Mutations in a nanobody modelled against ribosomal protein L30e

The target was the archaeal 50S ribosomal protein L30e: MDEARALKVAVDTGKVIFGIRRTKMAANEKKARLLVVASNCPDVELKSFRGVKVHAFRGTNAELGAACGVPFSVSALAVLDPGESNILSL

The starting binder was a nanobody, numbered here sequentially along its chain: EVQLQESGGGLVQAGGSLRLSCAASGSLSDDYIMGWYRQAPGKQREVVAVIASGGNTKYVDSVKGRFTISRDNAKNTVYLQMNSLKPEDTAVYYCNVRELDVDGVNEWGKGTLVTVSS

Predicted starting complex, target first:
């Protein structure tokens, strides 16, 4: 599965929340169905977060931001609604 | 509730220019991304240009140097200046606004057709 394409479709058709703080909030509120964490994410709690599936993105936060089509780097994101994507199969 | 109104599409000769406008009604949160996507027949919708509320922009490589996204914060309006247009730019152009908060909206315009003739 092409994780970059899955991310693009999830962002375009679903609900994706960007950023470490927002990702933690979504996960703690049990709204997140998947967390995606960049290789250089500084937050250790997210990398080992329990109760939600965590996917380690094989790229930097710059590459993760680019994959999502956003104009900023993304260290972590939460998928609340996969939309038409297969991102939950990662 | 946020509603988007697009304008500025149409038919133009290759090498020409168009300016798209998208106005958002209502109040936007402090954190959002707004901009333009396009979908050509038989292709997936792709990002063209977006601008974040903090001012950062992103363009797809095929339009860099030709298209410029800008915004008027007083009017909650983004513009896409499209110069040096090519037939491959032909697509339906969609405005999008995405509020970044958990309860934020993700709204799409109805699309405006841009046709570039050779």
């Amino acid at each position: 599965m092409d994780e970059a394409r899955a991310l693009k479709v999830a962002v375009d058709t679903g609900k994706v929340i960007f950023g470490i703080r927002r990702t933690k909030m979504a996960a703690n509120e049990k709204k997140a169905r998947l967390l995606v964490v960049a290789s250089n994410c500084p937050d250790v709690e997210l990398k080992s977060f329990r109760g939600v599936k965590v996917h380690a993105f094989r790229g930097t936060n710059a590459e993760l931001g680019a994959a999502c089509g956003v104009p900023f780097s993304v260290s972590a994101l939460a998928v609340l609604d996969p939309g038409e994507s297969n991102i939950l199969s990662l | 509730e946020v509603q988007l109104q697009e304008s500025g599409g149409g038919l133009v000769q290759a090498g020409g220019s168009l300016r798209l406008s998208c106005a958002a009604s209502g109040s936007l949160s402090d954190d959002y991304i707004m901009g333009w996507y396009r979908q050509a027949p038989g292709k997936q919708r792709e990002v063209v240009a977006v601008i974040a509320s903090g001012g950062n922009t992103k363009y797809v490589d095929s339009v860099k140097g030709r298209f410029t996204i800008s915004r008027d914060n007083a009017k909650n309006t983004v513009y896409l200046q499209m110069n040096s247009l090519k037939p491959e730019d032909t697509a339906v152009y969609y405005c999008n606004v995405r509020e970044l908060d958990v309860d934020g909206v993700n709204e799409w315009g109805k699309g405006t057709l841009v046709t570039v003739s050779s």

All structures and effects on binding described below came from computational prediction, and none was measured in the laboratory.

The first mutant, R98K/V102F, was predicted to strengthen binding and became the best design so far. Both positions lay in the binder's CDR3. V102 had rested against target K31, whereas the larger phenylalanine reached target I17, M25 and A26, a nonpolar patch well suited to an aromatic ring. K98 stayed against target V11 but lacked the arginine's hydrogen bond to its backbone. Elsewhere, binder Y37 gained a hydrogen bond to target D12, and binder E99 a backbone hydrogen bond with target K15. The added hydrophobic contact was a plausible cause, although neither mutation was tested alone.

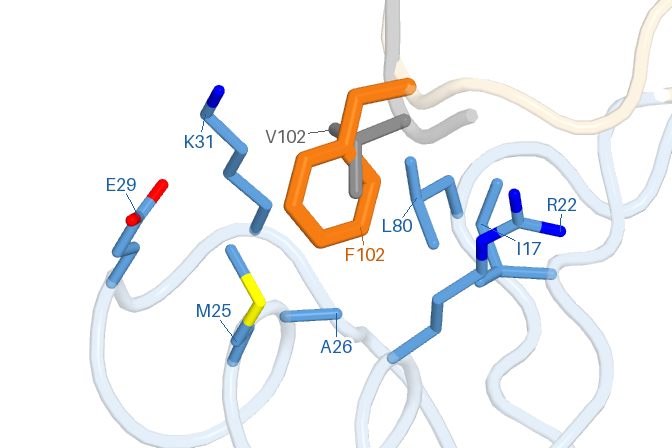
V102F near target I17, M25, A26 and K31, with the old side chain in gray, the new one in orange and target residues in blue. Dashes in these pictures mark polar contacts in a single prediction; the description keeps to bonds found in a majority of the models.

With K98L/L100D, the modelled interface deteriorated sharply, and no reliable pose was obtained. L100 had lain against target F18 and F72, so aspartate would have put a charge beside aromatic rings, where shedding water is costly. Leucine at 98 also removed a positive charge near the target's V11 and D12. Either could have been responsible, and both were discarded.

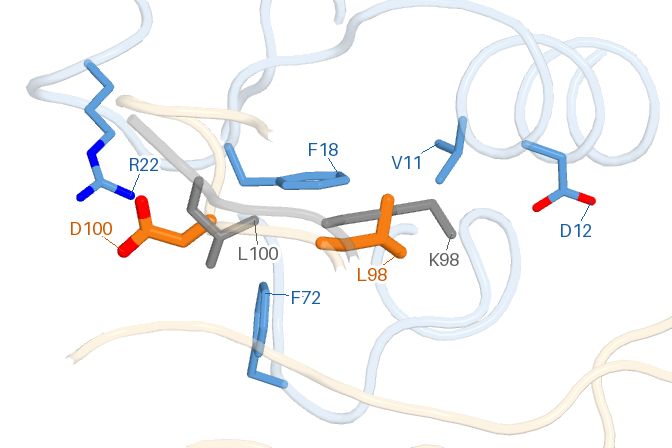
K98L/L100D laid onto the earlier design's pose, beside target V11, D12, F18 and F72.

G104V, also in CDR3, was predicted to weaken binding and was not retained. The glycine had formed a backbone hydrogen bond with K15 on a target strand. Valine touched K15 and I17 instead, and binder N106 gained a hydrogen bond to the target's G14 backbone, but the bonds from both 104 and E99 to K15 disappeared. In this version of the loop, the new contacts apparently did not repay that loss.

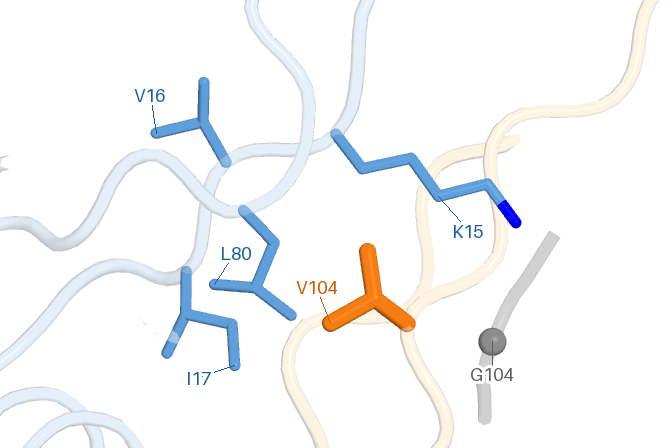
G104V beside target K15, V16 and I17.

The mutant D31G/V50A/F102W underperformed in silico and was set aside. Glycine in CDR1 removed the salt bridge from binder D31 to target R22, and the shorter alanine in CDR2 scarcely reached target P71. Tryptophan kept the contact with target I17 but exchanged M25 and A26 for K31, while binder L100 lost target F72. Binder N106 gained a bond to the target's G14 backbone. The losses were too widespread to assign to one mutation.

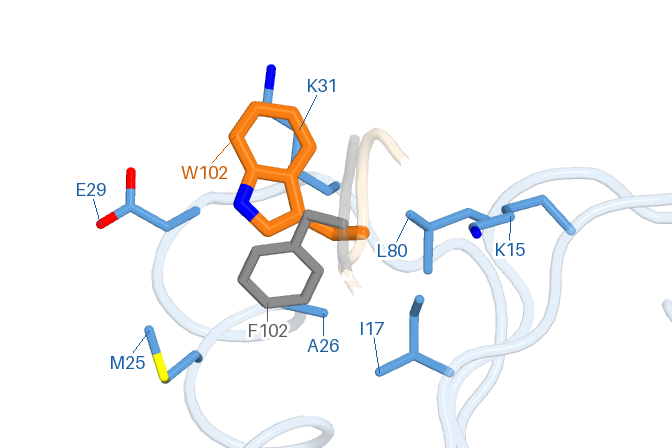
F102W among target I17, M25, A26 and K31.

K58R, in CDR2, was predicted to strengthen binding greatly and was carried forward. Lysine had touched G69 and P71 in a target loop, and arginine kept both while extending to A66 in the adjoining helix. Because the charge was unchanged, the benefit probably came from the longer reach and the broad, flat guanidinium group, which could cover more of this surface.

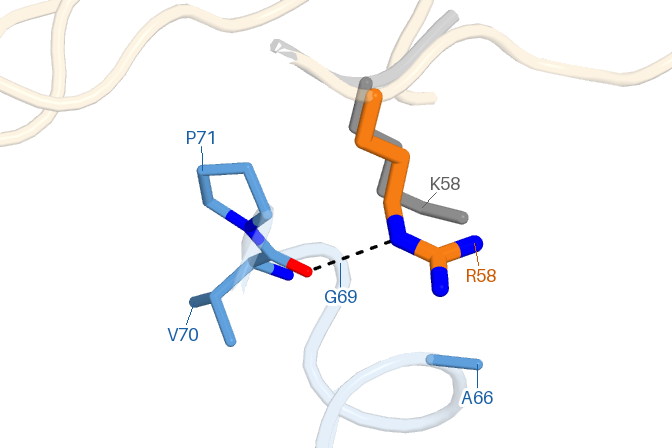
K58R beside target A66, G69, V70 and P71.

For D30S/D103V/G104V the predicted effect was positive, and this mutant became the best design so far. Position 30 in CDR1 had no lasting target contact before or after. D103 had also lacked one by this stage, but V103 settled against target K15 and I17. V104 now formed a backbone-to-backbone hydrogen bond with target V16 and touched V16 and F18. Binder D101 moved its backbone bond from target K15 to R22 and binder N106 met target D12, although contacts with target G69 and A26 were lost. Since G104V alone had been unfavorable, its value seemed to depend on context. Valine favors extended backbones, and the adjacent pair may have helped CDR3 lie along the target strand.

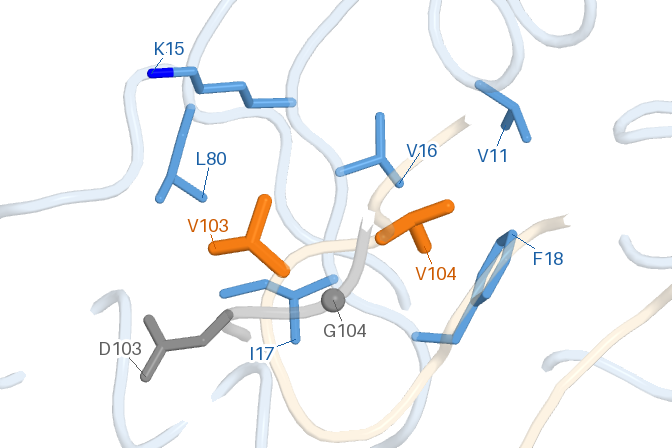
D103V and G104V along target K15, V16, I17 and F18, with the old binder laid onto the new pose.

I33L/N56K/L100I was predicted to bind much more weakly and was dropped. In CDR1, L33 retained target V70 and P71 but lost F72. In CDR3, I100 kept target F72 and the backbone bond with R22 but lost F18. K56 in CDR2 touched target P71, as asparagine had. Leucine and isoleucine differ only in branching, so the lost contacts suggested that shape mattered around the target's phenylalanines, though the lysine could also have contributed.

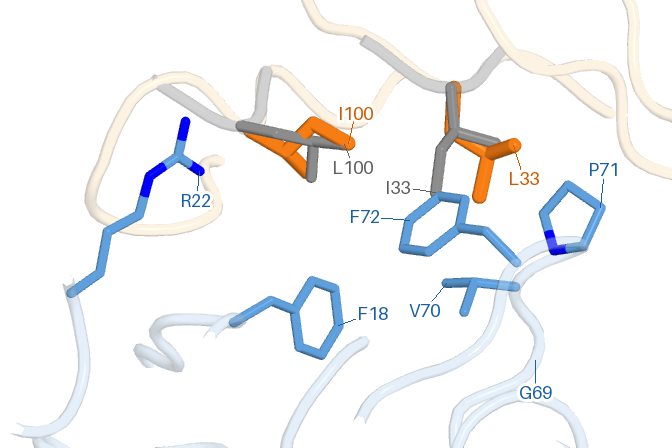
I33L and L100I near target F18, V70, P71 and F72.

V50Y/A52L/V103Q had a strongly negative predicted effect, gave no dependable pose and was not kept. In CDR2, V50 had rested on target P71, and A52 had only grazed P71 and F72. Much larger side chains may have crowded this loop, while glutamine at 103 replaced a nonpolar partner of target I17 with a polar one. Without a pose, these explanations remained conjecture.

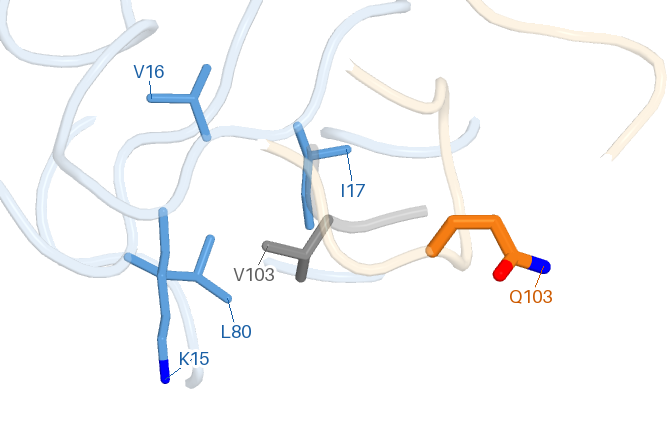
V103Q laid onto the earlier design's pose, beside target K15, V16 and I17.

The mutant A52S/R58H/L100I underperformed badly in silico, leaving the best design so far unchanged. In that design, R58 touched target A66 and P71 and donated a hydrogen bond to the V70 backbone, but the shorter histidine reached only P71. I100 preserved the leucine's contacts this time, and S52 remained at the margin of target P71. The clearest loss was therefore at 58, consistent with the earlier gain from arginine, although L100I was not excluded as a cause.

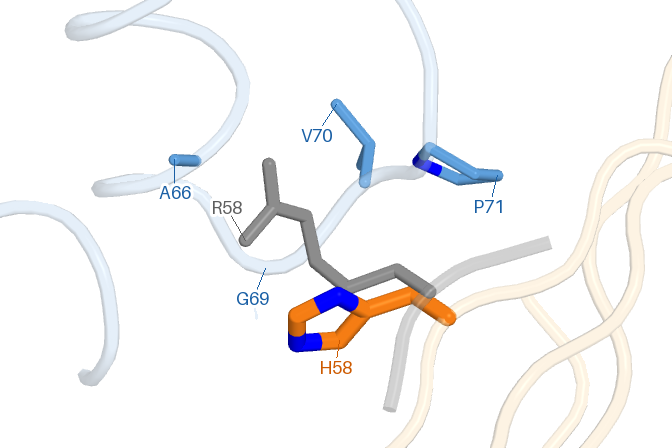
R58H beside target A66, G69, V70 and P71.

With Y32N/A52S, the modelled interface improved, and both mutations were carried forward. Neither tyrosine nor asparagine at CDR1 position 32 held a steady contact with the target. S52 brushed target P71, where alanine had brushed both P71 and F72. The contacts did not explain the gain, but the result made serine an unlikely main cause of the preceding loss.

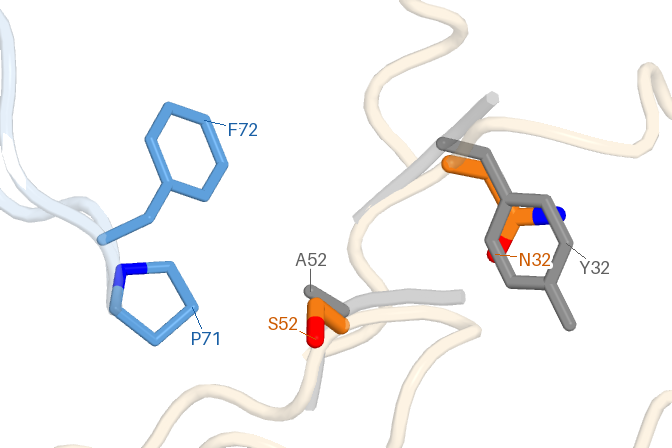
Y32N and A52S, shown with target P71 and F72.

S52N/N106Q was predicted to weaken binding severely, and no credible pose emerged, so it was rejected. N106 in CDR3 had lain against target D12 and hydrogen-bonded to the backbone of V11 and D12. Glutamine carries the same amide on a longer arm and may have overshot those fixed partners. Asparagine also added bulk at 52, close to target P71.

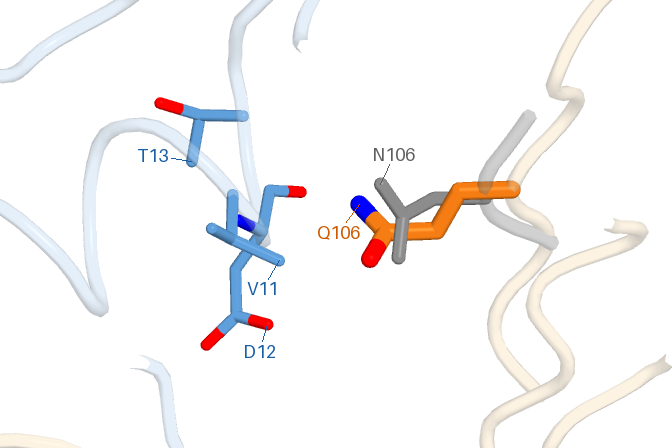
N106Q laid onto the earlier design's pose, near target V11, D12 and T13.

K98R/D101N likewise underperformed by a wide margin in silico, yielded no trustworthy pose and was discarded. K98 had touched target V11 and formed a salt bridge with D12, while D101 had made a backbone hydrogen bond with target R22. The bulkier arginine may have fitted poorly in the remodelled CDR3. However, the starting design had accommodated it, and asparagine could in principle have kept the backbone bond, so the cause was uncertain.

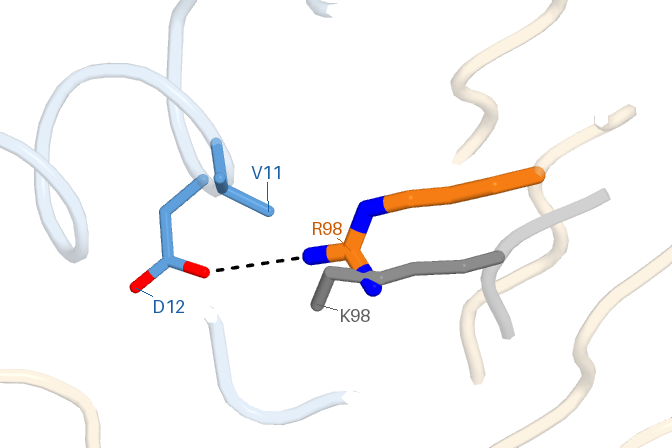
K98R beside target V11 and D12.

D101S/V103P left predicted binding essentially unchanged and was not adopted. S101 made no persistent target contact, and binder L100 also lost its backbone bond with target R22. Proline at 103 kept target K15 but not I17. The contacts did not reveal why these losses cost so little, though a rigid, nonpolar proline may have supported a similar loop shape.

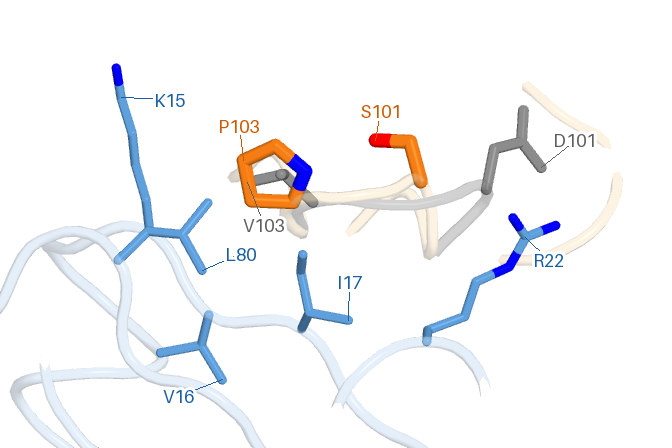
D101S and V103P near target K15, I17 and R22.

For N56I/V103D, the predicted effect was strongly negative, and neither mutation was retained. I56 still touched target P71, but D103 lost the valine's contacts with target K15 and I17, probably because the carboxylate preferred solvent. In the framework, binder Y37 lost target D12 and binder Q44 lost its hydrogen bond to target R5. Binder D31, R45 and F102 regained contacts with target R22, K8 and A26, respectively, suggesting a shift toward an earlier pose.

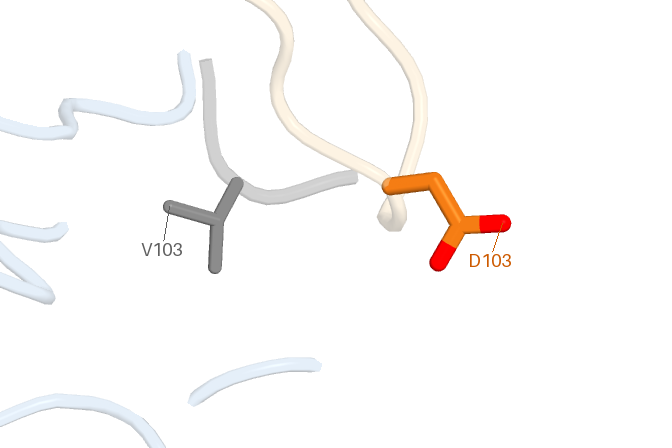
V103D with the old binder laid onto the new pose, where no target residue was close enough to be drawn.

The modelled interface also deteriorated markedly with I33V/N56V, which was set aside. V33 still touched target V70, P71 and F72, and V56 still touched P71, so the local contacts offered little explanation. Farther away, binder Y37 lost target D12 and binder F102 lost target R22. A salt bridge from binder D31 to target R22 and a contact from binder S52 to target F72 evidently did not compensate.

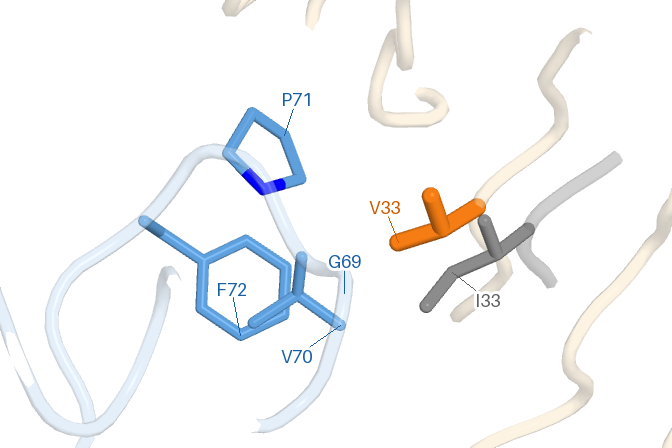
I33V beside target V70, P71 and F72.

N56R/D101G was predicted to bind more weakly and was not kept. Arginine replaced the asparagine's contact against target P71 with a hydrogen bond to that residue's backbone. G101 preserved its backbone bond with target R22, but neighboring binder L100 lost its own. Because that loss had been tolerated in D101S/V103P, position 56 was a plausible culprit, as was added flexibility from the glycine.

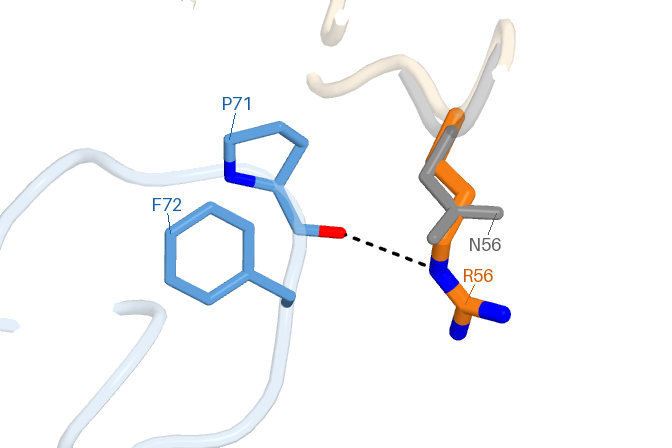
N56R beside target P71 and F72.

D101R made no appreciable difference to predicted binding and was not adopted. The backbone hydrogen bond with target R22 survived the charge reversal, suggesting that the side chain at 101 contributed little. Binder R58 lost its bond to the target's V70 backbone and approached the similarly charged target K8, without an evident net penalty.

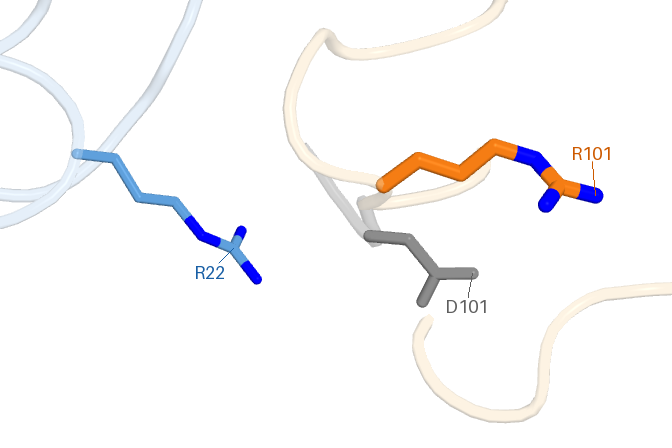
D101R beside target R22.

The best design overall carried D30S/Y32N/A52S/K58R/R98K/V102F/D103V/G104V. It had a confidently modelled interface and was predicted to bind far more tightly than the starting nanobody. Its sequence was: EVQLQESGGGLVQAGGSLRLSCAASGSLSSDNIMGWYRQAPGKQREVVAVISSGGNTRYVDSVKGRFTISRDNAKNTVYLQMNSLKPEDTAVYYCNVKELDFVVVNEWGKGTLVTVSS

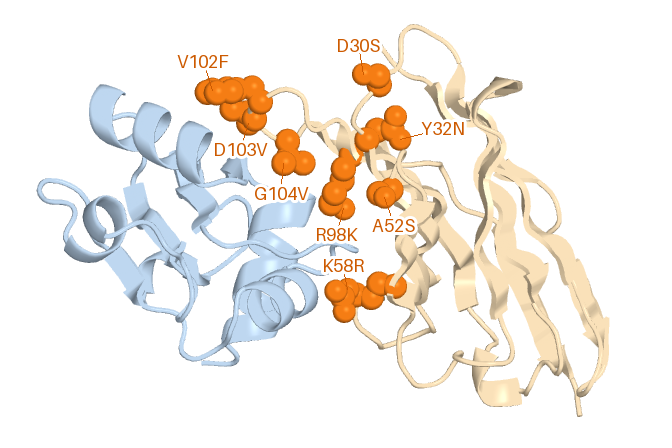
The final complex, with the target in pale blue, the binder in pale orange and side chains that differ from the start as orange spheres.

Taken together, the predictions favored a binder that covered the target's K15–F18 strand with nonpolar CDR3 residues: F102 and V103 against target I17, V104 paired with the V16 backbone, and L100 against F18 and F72. At the target's G69–F72 loop, they favored arginine at binder position 58, the clearest gain from a single mutation, together with I33, V50, N56 and a small residue at 52. Along the target's first helix, polar partners were favored, with binder K98, Y37 and N106 gathered around D12, W108 resting against it and Q44 bonded to R5. Binder position 101 tolerated serine and arginine as well as aspartate.

The predictions disfavored acidic residues at binder positions 100 and 103, bulk at 50 and 52, a shorter side chain at 58, and valine at 104 in the loop that still held D103. Every mutant that replaced I33, N56, K98, L100 or N106 also fared worse in silico, even when the substitution was conservative. Because those mutations always came in combination, the evidence against any one of them remained provisional.